# Substitutions in a minibinder against a Coemansia Pop8-like protein

A tryptophan on a helix offers a broad aromatic surface at the site addressed here, with tyrosines, a lysine, a glutamine and aliphatic side chains nearby. It belongs to the target, the ribonucleases P/MRP subunit Pop8-like domain-containing protein from Coemansia, of which the sequence shown may be a single domain.

Target sequence: MDMEIDQHNSSAESAATFRTTISKQEFYYFSICLVTSDTTEIDPQQYHSYLEMILNRLHGAIGGGIPVDILNYEYPRATIRVPYNKYKAVWQAITIVPFRLLSGVDAHFQVLHGSAFAMGVSASSRKAPTSIIT

Starting minibinder, 76 residues: PSKKERLLAFAIELAEQFAQMLAADPNDTDVDEDAEDFISIMKNYLRSQLSDDEEYDEVVEEFEEAVEYYRKKYLN

Folding the sequences together gives this model.
Amino acid sequence: MDMEIDQHNSSAESAATFRTTISKQEFYYFSICLVTSDTTEIDPQQYHSYLEMILNRLHGAIGGGIPVDILNYEYPRATIRVPYNKYKAVWQAITIVPFRLLSGVDAHFQVLHGSAFAMGVSASSRKAPTSIIT
Amino acid sequence: PSKKERLLAFAIELAEQFAQMLAADPNDTDVDEDAEDFISIMKNYLRSQLSDDEEYDEVVEEFEEAVEYYRKKYLN
């Protein structure tokens, strides 16, 4: 199947990729899973600490400073949001860097899914200050 | 399998995933730079895991060939 639909939108606007400078996504979203034989669940703060640690380990202090937000947490899975211009660096760290949990058991993360589009559009449902109400 | 063989299999798997990720991102305008960055990061990782120079050189050579292969498969 040659579903390379090369002619679809390009017939009206040439070089769709060349035009991407018009509108840029601000964030990228990953669904990830922590893979380990340790059955003890960890809380989201520790999960975030491991994410920060692997970013620091692979990319140094610049990597450790990449903002990572856990948007949904259902151990061992999390949905995270990162800056769009850093998502490849985050993917690399999540995929490459093994580590040990505080228990001493080996662990690594695995990317289940990534997208720039589906998660960012939920901004209207966040009404950002709602965390203050609870 | 030996540590070298496991690392090579892992690196080849990542080369394919990397190429698939590039192919899925319509906004990536500098694919060659992204590939160079990925290769550099993987080589540093492999260096840290393989102390033997001959094993390292062998794994890196096959890894770089895999990156080229999968880029052609998924980006062309």
């Amino acid at each position: 199947m040659d579903m390379e639909i090369d002619q679809h939108n390009s017939s009206a606007e040439s070089a769709a990729t060349f035009r991407t400078t018009i509108s840029k996504q601000e964030f990228y979203y990953f669904s990830i899973c922590l893979v380990t034989s340790d059955t003890t669940e960890i809380d989201p703060q520790q999960y975030h600490s491991y994410l920060e640690m692997i970013l620091n380990r692979l990319h140094g202090a610049i990597g450790g400073g990449i903002p990572v937000d856990i948007l949904n947490y259902e151990y061992p899975r999390a949905t995270i949001r990162v800056p769009y211009n850093k998502y490849k660096a985050v993917w690399q760290a999540i995929t490459i860097v093994p580590f040990r949990l505080l228990s001493g058991v080996d662990a690594h993360f695995q990317v289940l899914h990534g997208s720039a589009f589906a998660m960012g559009v939920s901004a209207s449902s966040r009404k950002a200050p709602t965390s203050i109400i609870t | 399998p030996s540590k070298k063989e496991r690392l090579l299999a892992f690196a080849i798997e990542l080369a394919e995933q990397f190429a698939q990720m590039l192919a899925a991102d319509p906004n990536d305008t500098d694919v060659d730079e992204d590939a160079e960055d990925f290769i550099s990061i993987m080589k540093n990782y492999l260096r840290s895991q393989l102390s033997d120079d001959e094993e390292y050189d062998e794994v890196v050579e096959e890894f770089e060939e895999a990156v080229e292969y999968y880029r052609k498969k998924y980006l062309n």

All complexes are computed models, and all binding outcomes are predicted from them rather than measured. Each step makes one substitution in the parent, meaning the best design so far.

In the starting model, helix 1 of the binder sets Gln17, Phe18 and Met21 against target Trp91, and Leu14 against target Thr95. In the following loop, binder Asp25 hydrogen-bonds to target Tyr84 and Tyr87. Helix 2 meets target Leu58, Lys88, Trp91 and Ile96.

## Around target Lys88 and Trp91

Step 1, D34H, comes out behind the starting design in the prediction. Asp34, in binder helix 2, lies against target Lys88 and forms a salt bridge with it, whereas the histidine variant cannot be placed reliably. Histidine is mostly uncharged at neutral pH, so losing the charge pair is a likely cause.

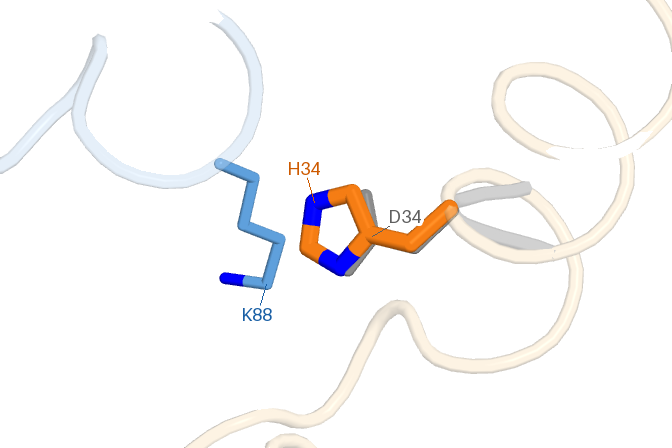
D34H beside target Lys88, with the old side chain in gray, the new one in orange and the target residue in blue. Dashes in these pictures mark polar contacts in a single prediction; the text goes by what most predictions agree on, which may be fewer bonds.

In step 2, F38L is inferior to the parent by the score. Phe38 of binder helix 2 rests on target Trp91, and with leucine the model settles on no dependable arrangement. Leucine is hydrophobic but lacks a flat ring, which suggests that shape matters here.

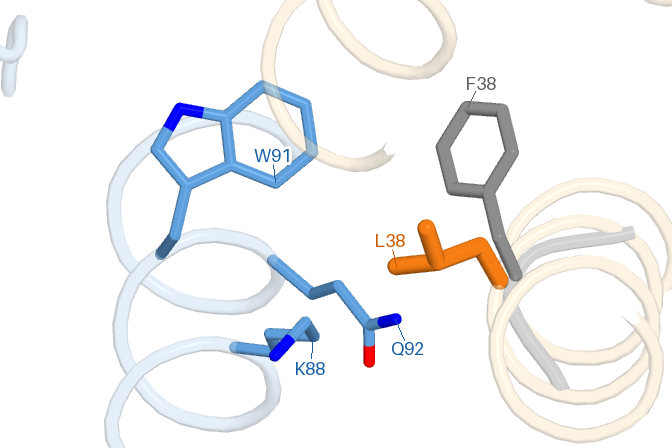
The F38L variant laid onto the parent's pose, with target Lys88, Trp91 and Gln92.

The prediction puts step 3, F18V, behind the parent. Binder Phe18 meets target Trp91 from helix 1, while the placement of the valine variant is uncertain. A short, branched side chain probably cannot cover the indole as a ring does. The starting design remains the parent.

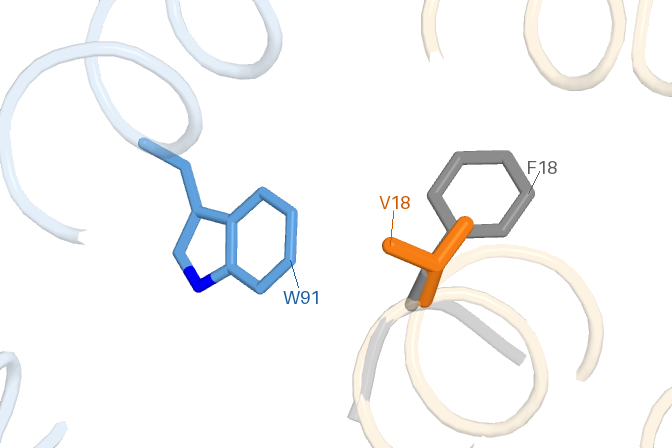
The F18V variant laid onto the parent's pose, next to target Trp91.

## Helix 2 and the binder's N-terminal end

Step 4, I41N, comes out far ahead in the prediction. In binder helix 2, Ile41 touches target Leu58; Asn41 keeps that contact and adds a hydrogen bond to target Gln92. Binder Phe38 now also reaches target Gln92 and Ile96, while binder Met21 loses touch with target Lys88. The amide plausibly gives the glutamine a polar partner that a hydrocarbon cannot supply, helping to seat the helix. I41N is carried forward.

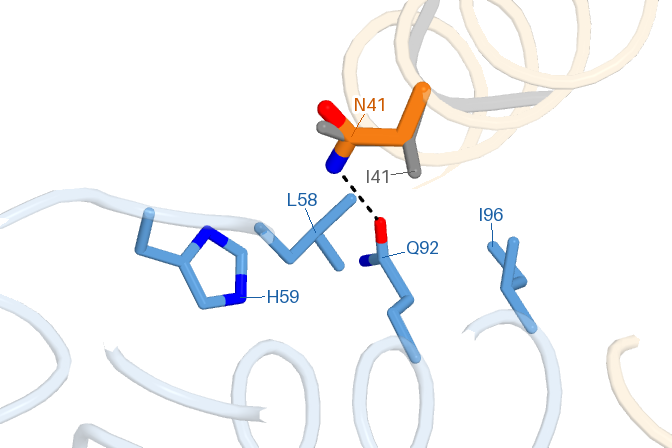
I41N with the old binder laid onto the new pose, showing target Leu58, His59, Gln92 and Ile96.

K3T, in step 5, is about level with the new parent by the score. Neither lysine nor threonine makes a lasting target contact from this position early in binder helix 1, which is consistent with the unchanged result. Lys3 is retained.

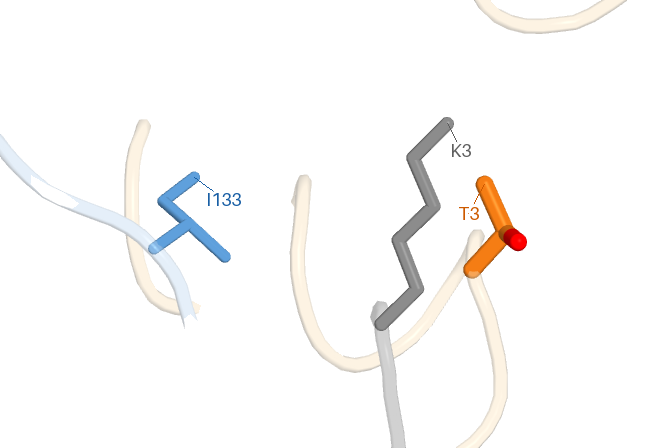
K3T, shown with target Ile133.

Step 6 introduces F38I, which is far inferior by the score. Binder Phe38 spans target Trp91, Gln92 and Ile96 in the parent, but the isoleucine variant yields no trustworthy complex. Isoleucine is smaller and branches close to the backbone, so it probably cannot bridge the same surface.

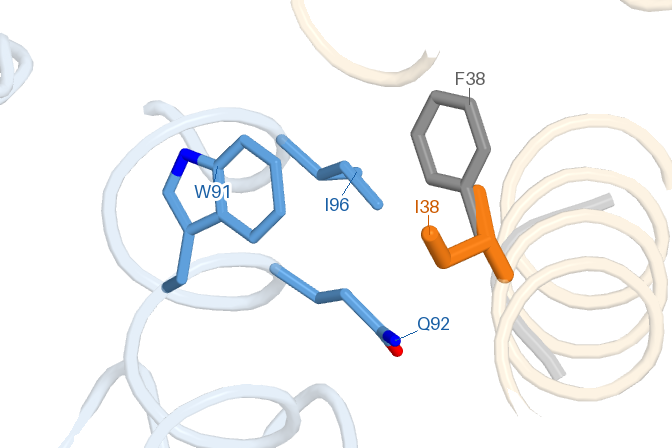
F38I among target Trp91, Gln92 and Ile96.

With F38V, step 7 falls far behind the parent in the prediction. Its binding mode is unresolved, leaving no new contacts to compare. Valine is shorter still and presumably leaves empty much of the space that the ring fills between target Trp91 and Ile96.

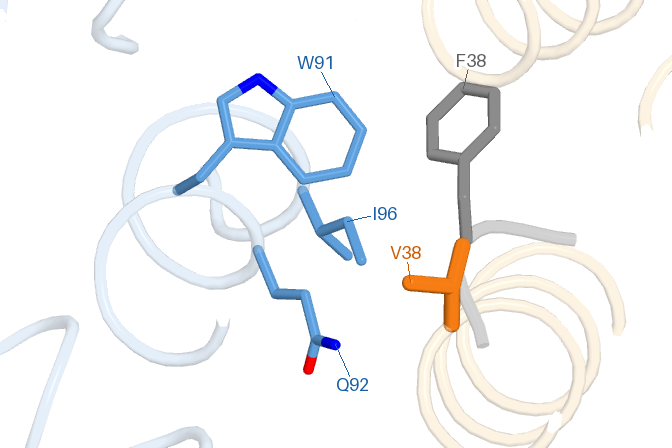
F38V among target Trp91, Gln92 and Ile96.

In step 8, Y45F is superior by the score. Both rings lie against target Ile96 and Pro98 from binder helix 2, and elsewhere binder Gln17 loses its contact with target Trp91. The contacts alone do not explain the gain, although a ring without a hydroxyl may better suit these nonpolar neighbors. Y45F joins I41N in the parent.

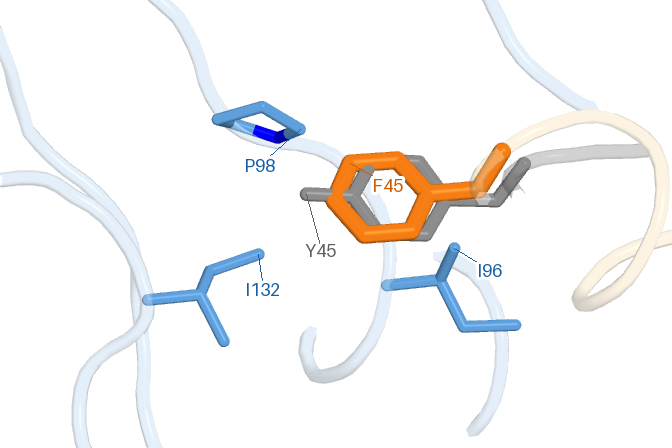
Y45F with target Ile96, Pro98 and Ile132.

## The binder loop and its flanking helices

Step 9, M21I, comes out neither ahead nor behind in the prediction. Met21 in binder helix 1 touches target Tyr87 and Trp91, and Ile21 adds target Lys88 as the pose shifts. Binder Gln17 regains target Trp91, and binder Asp25 gains packing and a salt bridge with Lys88. However, binder Asp34 loses its bridge to that lysine, and binder Phe38 leaves target Ile96. These changes may cancel, and Met21 is kept.

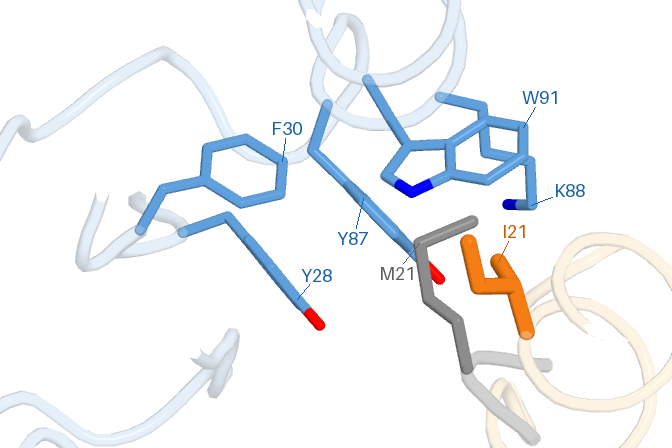
M21I with target Tyr28, Phe30, Tyr87, Lys88 and Trp91.

The substitution in step 10, D28V, comes out ahead of the parent in the prediction. Asp28 in the binder loop lies against target Lys88 and forms a salt bridge with it. Valine only grazes target Tyr87 and Lys88, and the binder shifts position. The contacts give no clear reason for the gain; perhaps this charge is dispensable when binder Asp34 already pairs with the lysine. The parent now carries I41N, Y45F and D28V.

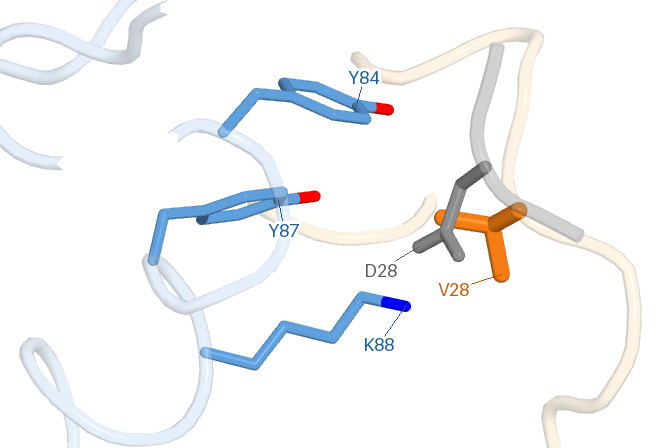
D28V near target Tyr84, Tyr87 and Lys88.

By the score, F38Y in step 11 is far inferior to this parent. Binder Tyr38 keeps the contacts with target Trp91 and Ile96 but gives up target Gln92, which gains a hydrogen bond to binder Asp37. Binder Leu14 also parts from Trp91. The added hydroxyl may be hard to accommodate, disturbing the surrounding fit even though the ring is preserved.

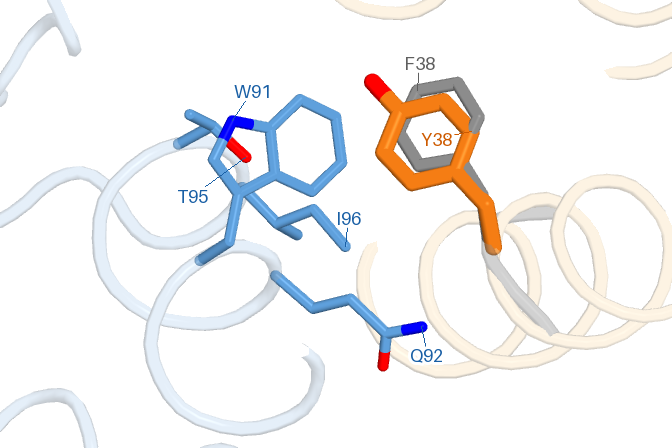
F38Y with the old binder laid onto the new pose, showing target Trp91, Gln92, Thr95 and Ile96.

Step 12, L22F, lands far behind in the prediction. Leucine and phenylalanine both contact target Lys88 from binder helix 1, so the contacts leave the loss unexplained. One possibility is that the larger, stiffer side chain crowds its neighbors.

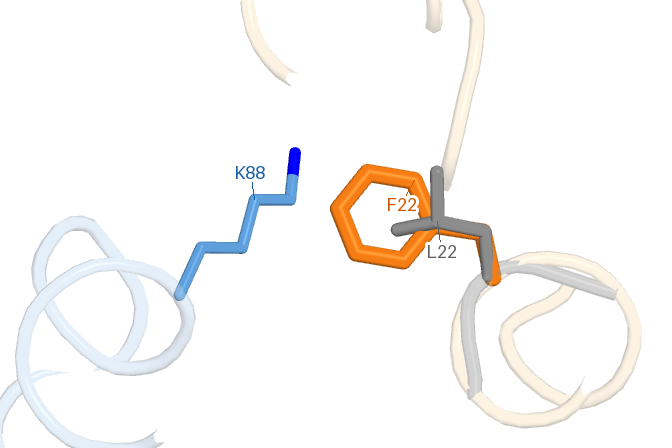
L22F beside target Lys88, with the old binder laid onto the new pose.

M21W, in step 13, is greatly inferior by the score. Binder Trp21 retains methionine's contacts with target Tyr87 and Trp91 and adds target Lys88. Around it, binder Leu14 loses Trp91, binder Leu22 loses Lys88, and binder Asp25 loses its hydrogen bond to target Tyr84. The bulky indole appears to make room for itself at the expense of the nearby interface.

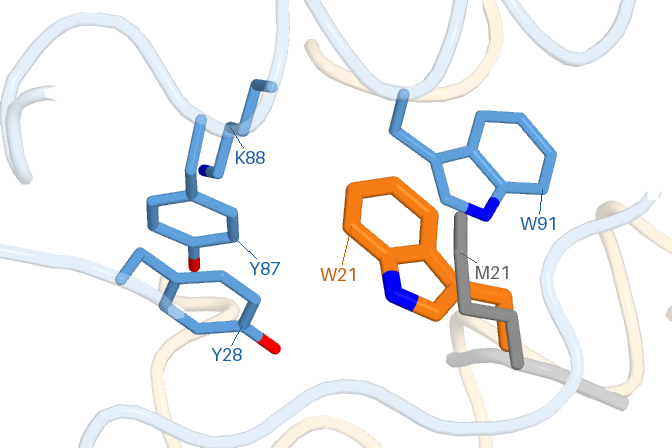
M21W with the old binder laid onto the new pose, showing target Tyr28, Tyr87, Lys88 and Trp91.

## Around target Gln92

In step 14, N41L comes out far behind in the prediction. Binder Asn41 touches target Leu58 and hydrogen-bonds to target Gln92, whereas the leucine variant has no well-defined position on the target. Leucine is similar in shape to asparagine but its side chain cannot form that bond. Together with the isoleucine comparison in step 4, this points to the amide as the useful feature.

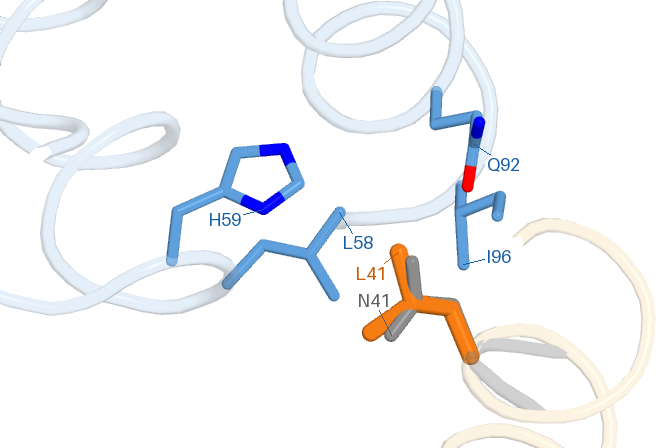
The N41L variant laid onto the parent's pose, with target Leu58, His59, Gln92 and Ile96.

Step 15 makes F38S, and the variant is far inferior by the score. No reliable complex emerges. A small polar serine would be expected to replace little of the surface that binder Phe38 presents to target Trp91, Gln92 and Ile96.

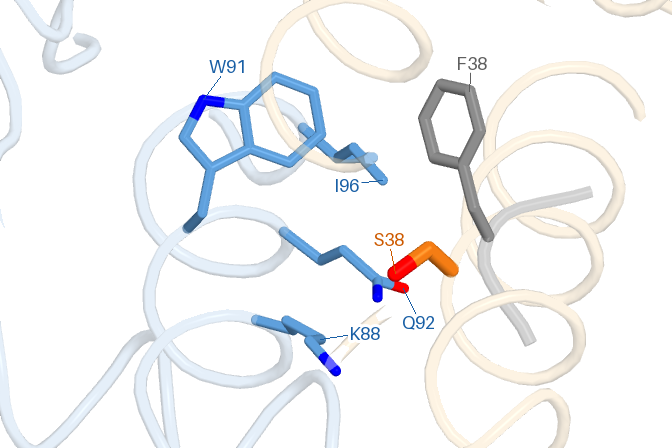
The F38S variant laid onto the parent's pose, with target Lys88, Trp91, Gln92 and Ile96.

## Along the target surface from Tyr87 to Ile96

The prediction leaves F18Y, step 16, roughly even with the parent. Binder Tyr18 rests on target Trp91 as phenylalanine does. Given the valine result in step 3, this position seems to need a ring but, unlike binder position 38, to have room for a hydroxyl. Phe18 stays.

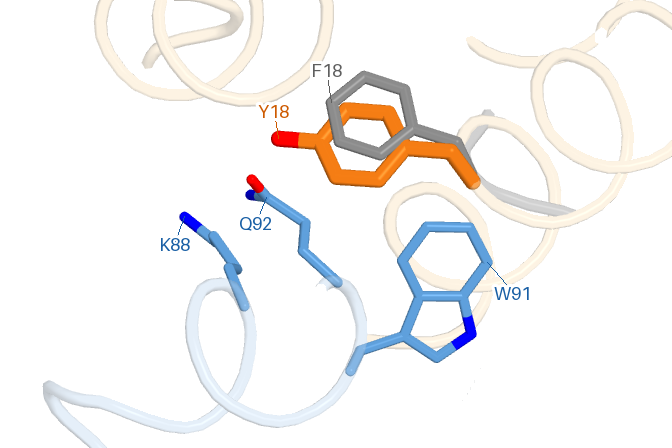
F18Y with target Lys88, Trp91 and Gln92.

Step 17, M21V, is inferior by a wide margin in the score. Binder Val21 still touches target Trp91 but no longer reaches target Tyr87, while binder Gln17 returns to Trp91. Since isoleucine is tolerated and tryptophan is not, the position probably suits a medium-sized hydrophobic side chain that can reach both target rings without crowding.

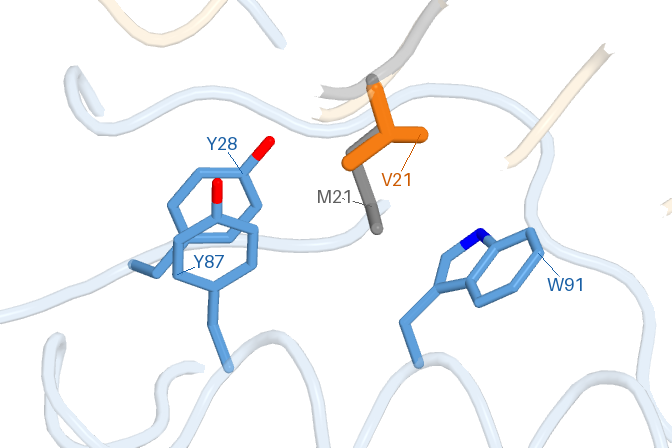
M21V with the old binder laid onto the new pose, showing target Tyr28, Tyr87 and Trp91.

With F10A, step 18 comes out far behind in the prediction. Phe10 in binder helix 1 only brushes target Thr95 and Ile96, yet the alanine variant cannot be positioned with confidence. Such light contact does not account for so large a loss. The ring may instead support the binder's own fold or brace nearby interface residues.

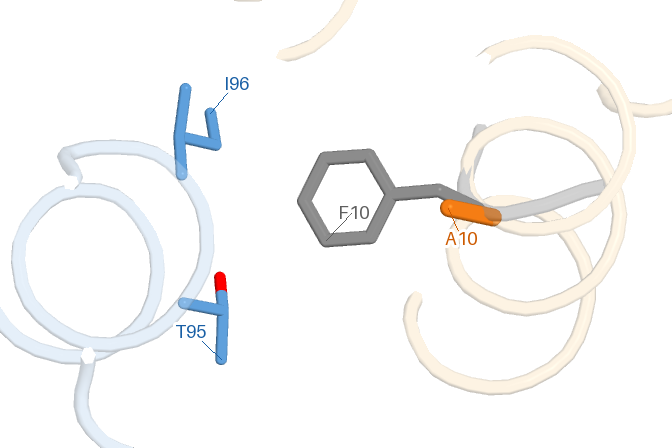
The F10A variant laid onto the parent's pose, with target Thr95 and Ile96.

In step 19, D34I is far inferior to the parent by the score. Binder Asp34 makes a salt bridge with target Lys88, and the model gives no dependable placement for its isoleucine replacement. As with histidine, removing the negative charge is the likely cause. The penalty may be larger here because this parent also lacks Asp28, though the different replacements prevent a direct comparison.

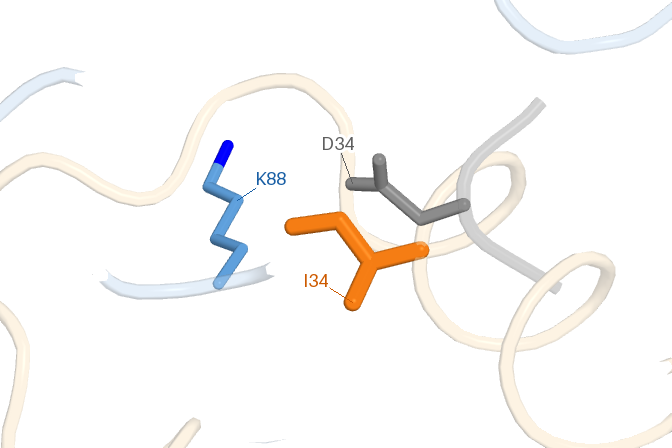
D34I beside target Lys88.

## The interface as a whole

The best design of the series is the parent established in step 10. It combines D28V, I41N and Y45F, comes out far ahead of the start in the prediction, and has a confidently modeled interface.

Final sequence: PSKKERLLAFAIELAEQFAQMLAADPNVTDVDEDAEDFISNMKNFLRSQLSDDEEYDEVVEEFEEAVEYYRKKYLN

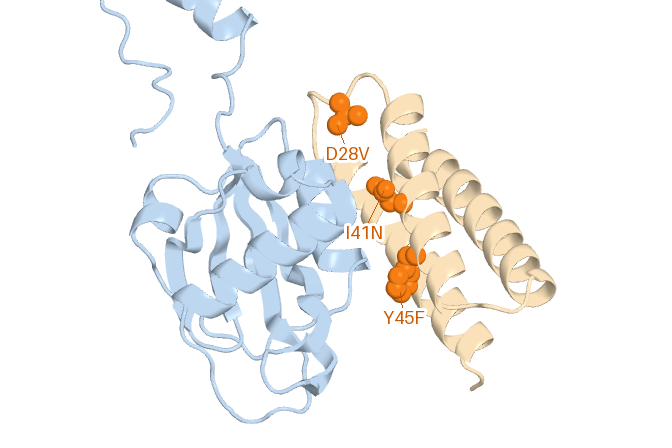
The whole final complex, with the target in pale blue, the binder in pale orange and side chains that differ from the start as orange spheres.

The predictions favor a binder that surrounds target Trp91 with well-fitted hydrophobic side chains. On the binder, that means phenylalanine at 38, phenylalanine or tyrosine at 18, and methionine or isoleucine at 21. Binder Leu14 and Met42, which are not varied, extend this surface over target Ile96, and phenylalanine is preferred to tyrosine at binder position 45, against target Ile96 and Pro98.

The favored polar pairings are binder Asn41 with target Gln92 and binder Asp34 with target Lys88. In the binder loop, valine is preferred to aspartate at 28. Binder Asp25 hydrogen-bonds to target Tyr84 and Tyr87, and binder Asn27 to target Gln25, although no substitution tests their importance.

The predictions argue against aliphatic, small or hydroxyl-bearing replacements at binder position 38, aliphatic residues at 41, and loss of the negative charge at 34. In helix 1, they favor keeping Phe10 over alanine and Leu22 over phenylalanine, and avoiding valine at 18 and either valine or tryptophan at 21.